User: The target is a DUF6508 domain-containing protein from Corynebacterium.

Target sequence: MMRDDLASLIDDLRQHAGPWEVPAARALTFLEEHGPGPADWPTWETGAELYATLTPERVSTLDQETTLLLLSGLAREEEHRQGSWVAMFESGRGTWLFERWLELAR

Starting minibinder: MTELEKLANDMLFLVLIYPEGGGLDKKDLEDLKIARDYYKANPEKFPTEKFYDRVIKLFDKQIKRLE

Model: All structures and outcomes here are computed predictions, with no binding measurements behind them.

User: What do the binder mutations L12V and L16F do?

Model: The calculation favors this mutant, which becomes the baseline. Val12 keeps leucine's contacts with target Trp41 and Pro42, while Phe16 covers target Gly47 as well as Ala48. A broad ring may suit the surface over these small residues, though neither mutation is tested alone. Elsewhere, binder Pro19 and Pro47 gain contacts, and binder Asp28 loses its salt bridge to target Arg81.

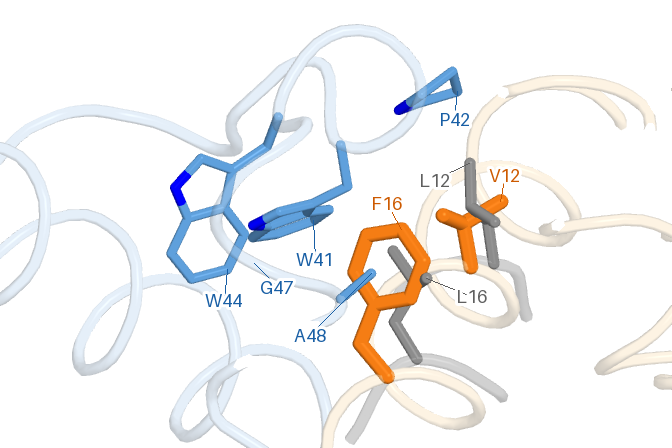
L16F and L12V, with old side chains gray, new ones orange, and target Trp41, Pro42, Gly47 and Ala48 blue. Each close-up shows one of several predicted models, with close polar atoms joined by dashes; some don't hold up in repeat predictions, and the text doesn't count them.

User: What about F16V, Y18I and F51I?

Model: This is expected to be a much weaker binder, with no reliable placement on the target. Isoleucine cannot make Tyr18's hydrogen bond to target Glu77, and the rings lying against target Glu45, Gly47 and Ala48 are removed too. Any of these losses could matter.

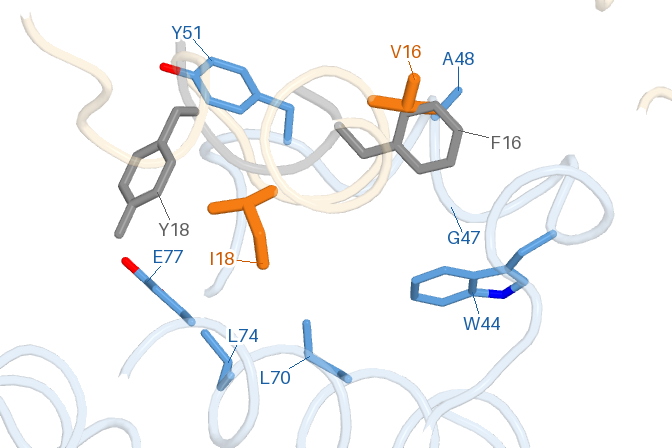
F16V and Y18I overlaid on the earlier pose, near target Gly47, Ala48 and Glu77.

User: And I17M with P47N?

Model: The pair is strongly disfavored by the calculation, and its docking is uncertain. In the baseline, Ile17 only grazes the target and Pro47 rests on target Glu45. Losing proline might loosen the binder's loop, but the contacts do not explain so large an effect.

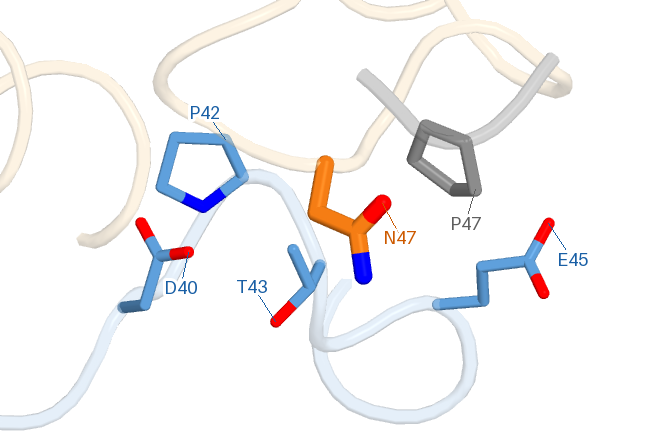
P47N overlaid on the earlier pose, near target Thr43 and Glu45.

User: How do F13Q, P19V and K45Q fare?

Model: Much weaker binding is predicted, without a dependable pose. Binder Phe13 sits among target Trp41, Trp44, Leu70, Gly73 and Leu74, a hydrophobic patch that probably suits polar glutamine poorly. Replacing Pro19, which touches target Tyr51, may add to the cost; Lys45 has little contact to lose.

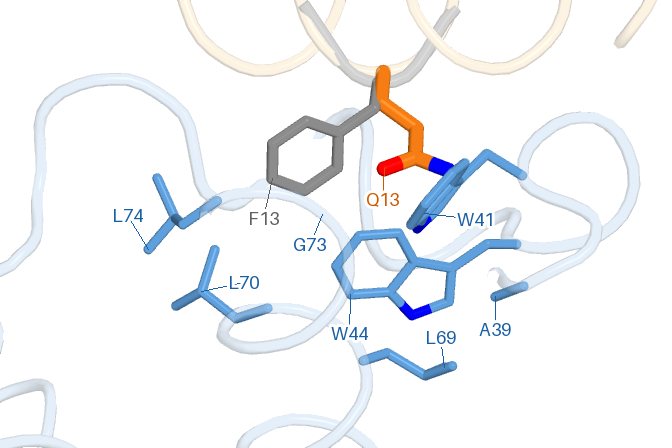
F13Q overlaid on the earlier pose, among target Trp41, Trp44 and Leu74.

User: What happens with V12R, F13V and G23Y?

Model: The calculation heavily disfavors them and finds no convincing complex. Arginine brings bulk and charge to the spot against target Trp41 and Pro42, and valine probably underfills Phe13's space. Tyrosine might also distort the loop where Gly23's backbone hydrogen-bonds to target Arg81.

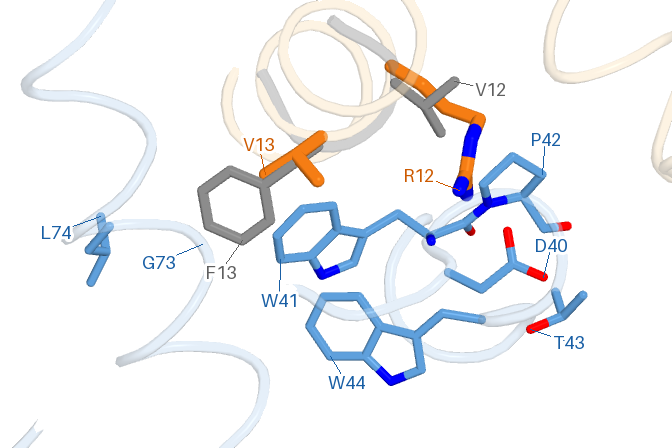
F13V and V12R overlaid on the earlier pose, near target Trp41, Pro42 and Trp44.

User: What about M11D, F13L and I17N?

Model: A much weaker binder is expected, its position unresolved. Met11 and Ile17 only brush the target, but both become polar while the well-packed Phe13 shrinks. The binder's first helix may lose too much hydrophobic surface, though no single mutation can be blamed.

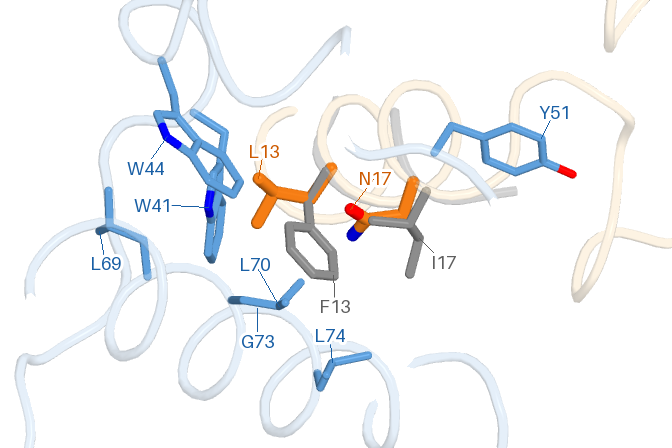
F13L and I17N overlaid on the earlier pose, near target Trp41, Tyr51 and Leu74.

User: And M11S, Y18L and F51H?

Model: This mutant is strongly favored by the calculation and becomes the baseline. His51, in the third helix, keeps phenylalanine's contact with target Glu45 and adds a hydrogen bond to the backbone of target Pro42, something a phenyl ring cannot offer. Leu18 gives up the hydrogen bond to target Glu77 but lies against it and Tyr51, while Ser11 makes no lasting contact.

The binder also shifts: Phe13 leaves target Trp44 and meets Arg76 and Glu77, and binder Asp10 lets go of target His80. The new hydrogen bond may help, but its share is not isolated.

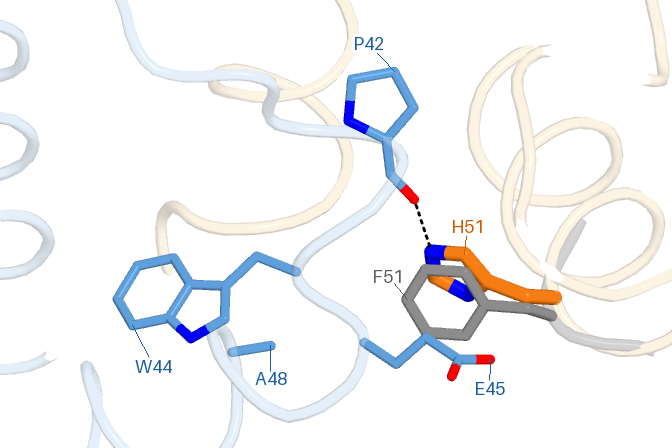
F51H beside target Pro42, Trp44, Glu45 and Ala48.

User: What do L18F and K45L do?

Model: They are expected to weaken binding greatly. Phe18 touches target Glu77 but loses leucine's contact with Tyr51, while binder position 45 stays at the fringe. The pose moves, taking binder Phe13 off target Arg76 and Glu77 and back to Trp44 and Leu74, perhaps undoing a useful arrangement.

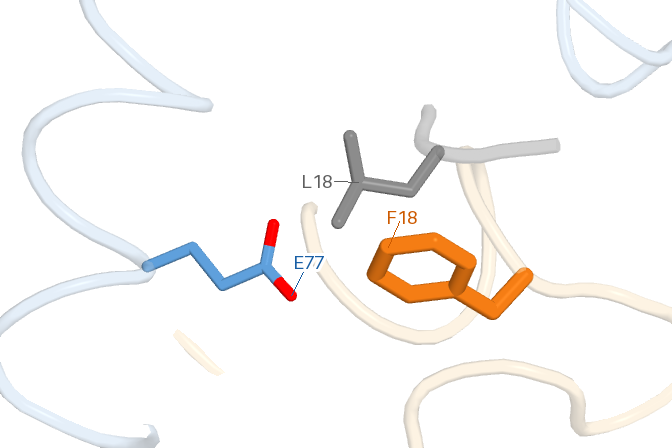
L18F beside target Glu77, with the old binder overlaid on the new pose.

User: How about F13I with D28E?

Model: The calculation disfavors this pair by a wide margin, leaving no trustworthy pose. Baseline Phe13 contacts target Trp41, Tyr51, Gly73, Arg76 and Glu77, and isoleucine, branched close to the backbone, may fit there badly. Asp28 hardly reaches target His80, making it the less likely cause.

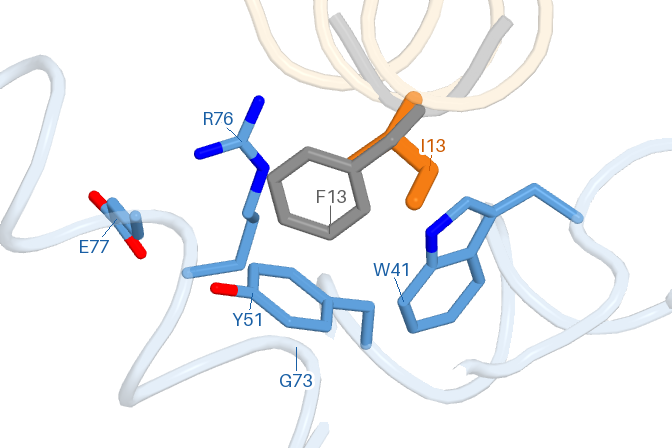
F13I overlaid on the earlier pose, among target Trp41, Tyr51, Gly73 and Arg76.

User: And D10E, F16Y and R54Q?

Model: Predicted binding is far weaker, and the placement is unclear. Glutamate keeps Asp10's charge, but its length may upset the salt bridge to target Arg76. Tyrosine adds a hydroxyl that may not fit where Phe16 meets target Glu45 and Ala48. Arg54 makes only glancing contact in this baseline.

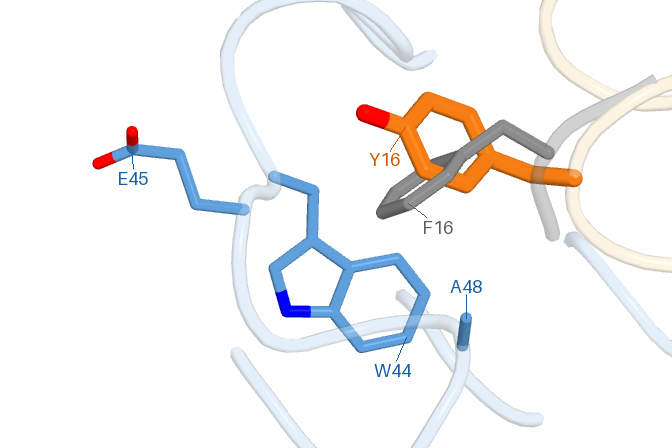
F16Y overlaid on the earlier pose, near target Trp44, Glu45 and Ala48.

User: What comes of D10T, L14M and F46P?

Model: They are sharply disfavored by the calculation, which settles on no clear complex. Threonine cannot form Asp10's salt bridge with target Arg76, and proline removes the ring resting on target Pro42. Methionine may also disturb Leu14's fit against target His80.

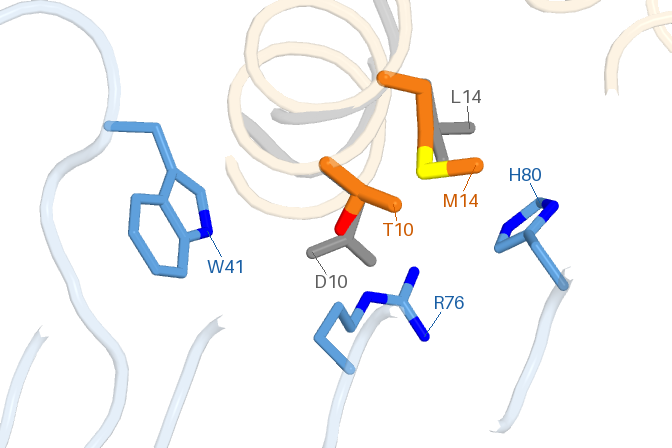
D10T and L14M overlaid on the earlier pose, near target Arg76 and His80.

User: What about F13W, L14H and I17V?

Model: This mutant is expected to bind much more weakly and cannot be placed reliably. Tryptophan may be too large for Phe13's site. Histidine makes the contact with target His80 more polar, and valine shortens the side chain reaching target Gly47 and Tyr51.

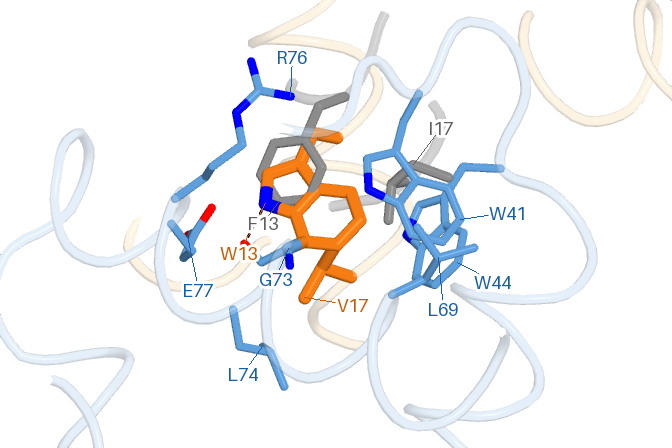
F13W and I17V near target Trp41, Trp44, Gly73 and Glu77.

User: And V12T with I17W?

Model: The calculation strongly disfavors the combination, with no credible docking. Threonine resembles valine in shape but would put a hydroxyl against the rings of target Trp41 and Pro42. Tryptophan could crowd target Gly47 and Tyr51, where Ile17 sits.

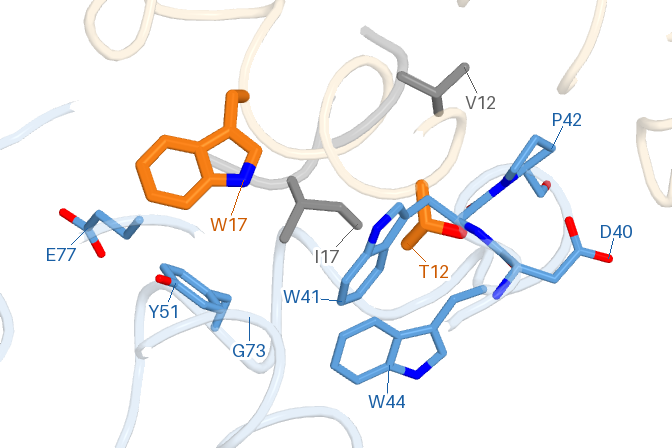
I17W and V12T overlaid on the earlier pose, near target Trp41, Pro42 and Tyr51.

User: How do F13L, I17M and L18Y fare?

Model: A stronger binder is expected, and it becomes the baseline. Leu13 keeps phenylalanine's contacts except target Glu77. Met17 leaves target Gly47, stays on Tyr51 and reaches Gly73, Leu74 and Glu77, while binder Tyr18 restores the hydrogen bond to Glu77. Binder Phe16 trades target Glu45 for Trp44 and Gly47, and binder Arg54 regains a salt bridge with target Glu49.

F13L and I17M each appear in an earlier disfavored mutant, with other partners and a different baseline. Together, the flexible methionine may fill room left by the smaller leucine.

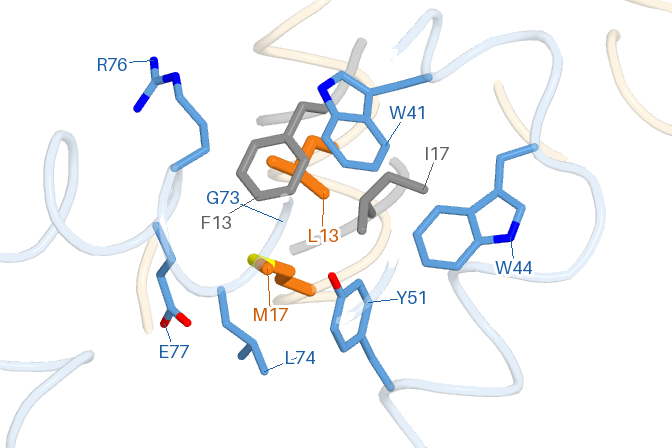
F13L and I17M among target Trp41, Tyr51, Gly73, Leu74 and Glu77.

User: What do L13A, M17L and R54Y do?

Model: They are strongly disfavored by the calculation. Ala13 touches only target Trp41, and Leu17 loses target Gly73 and Leu74. Tyr54 lies on target Ala48 in place of the salt bridge to Glu49. Thinner packing and the lost charge pair plausibly both contribute.

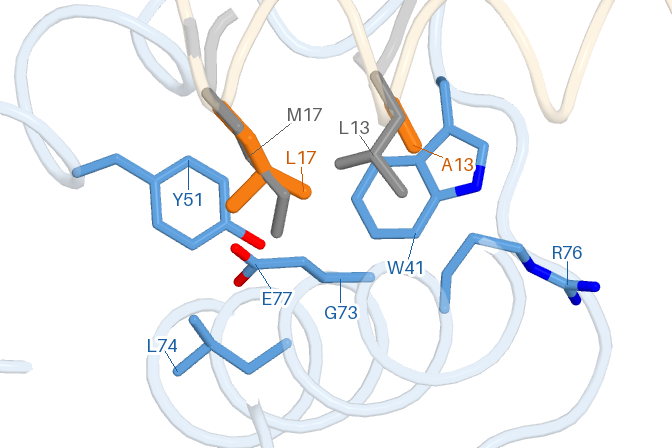
M17L and L13A near target Trp41, Tyr51, Gly73 and Leu74.

User: What about N9D, M17A and D28P?

Model: Far weaker binding is expected, with the pose in doubt. Asn9 hydrogen-bonds to the backbone of target Ala39 and Trp41, and aspartate lacks its donor group. Alanine removes most of Met17's reach, and proline may disrupt the binder's second helix.

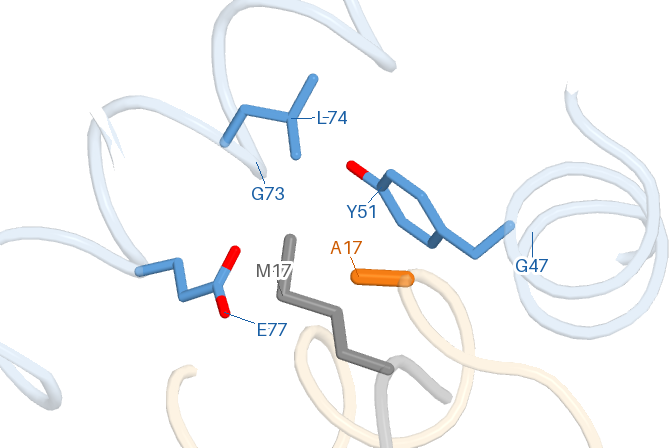
M17A overlaid on the earlier pose, near target Tyr51, Gly73, Leu74 and Glu77.

User: And D10M with V12W?

Model: The calculation heavily disfavors this mutant and gives it no firm position. Methionine cannot keep the salt bridge to target Arg76, and tryptophan probably overfills valine's place against target Trp41 and Pro42.

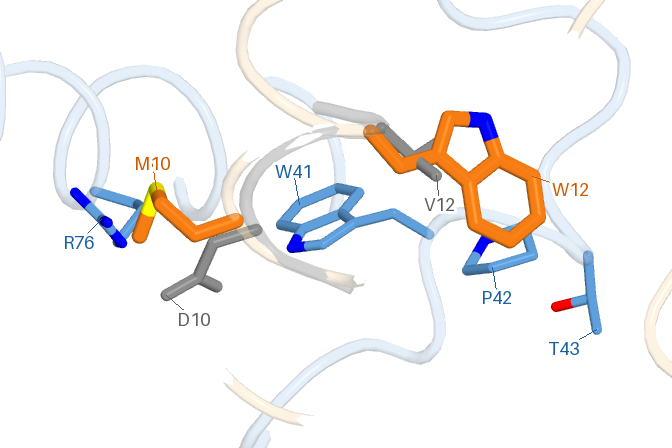
V12W and D10M overlaid on the earlier pose, near target Trp41, Pro42 and Arg76.

User: What happens with F16E and Y39H?

Model: The prediction is a much weaker binder with no well-defined pose. Glutamate puts a charge where Phe16 covers target Trp44, Gly47 and Ala48, probably a costly place to bury one. Histidine also offers target Pro42 a smaller ring than Tyr39 does.

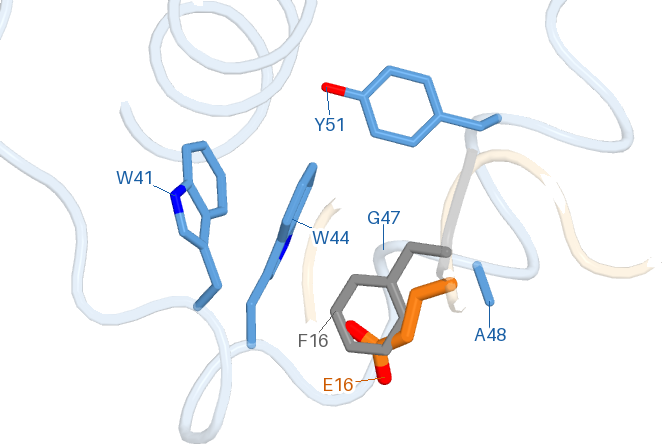
F16E overlaid on the earlier pose, near target Trp44, Gly47 and Ala48.

User: Which design comes out best, and what does this target want?

Model: The calculation favors the design carrying M11S, L12V, F13L, L16F, I17M and F51H, with position 18 back at tyrosine. It has a confidently modelled interface and is expected to be a much stronger binder than the start.

Final sequence: MTELEKLANDSVLLVFMYPEGGGLDKKDLEDLKIARDYYKANPEKFPTEKHYDRVIKLFDKQIKRLE

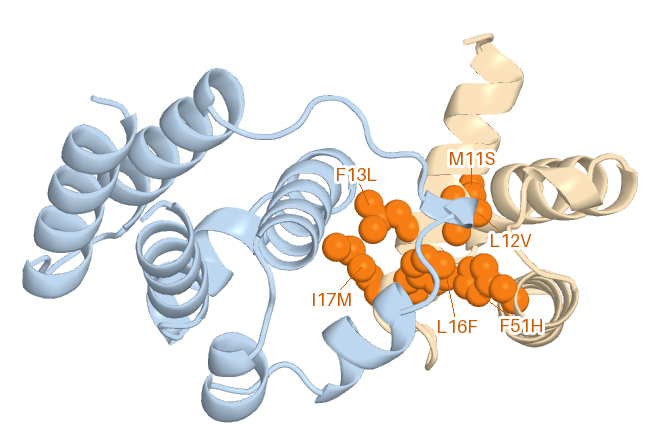
The final complex, with the target pale blue, the binder pale orange and side chains that differ from the start as orange spheres.

The predictions favor a hydrophobic face on the binder's first helix. It places compact Val12 on target Trp41 and Pro42, medium-sized Leu13 and flexible Met17 around target Tyr51 and Gly73, Leu14 on target His80, and aromatic Phe16 over target Trp44, Gly47 and Ala48. The rings of binder Tyr39 and Phe46 also cover target Pro42.

Around this face, they favor matched polar groups: binder Asn9 and His51 hydrogen-bond to the target backbone, Tyr18 does so to target Glu77, and binder Asp10 and Arg54 pair with target Arg76 and Glu49, respectively.

They disfavor mutants with polar or very bulky residues at binder positions 12, 13 and 17, small or beta-branched residues at 13, charge at 16, or replacements for Asp10. Because every mutant combines mutations, these preferences are inferred from groups, and a substitution in one disfavored group can still belong in a favored one.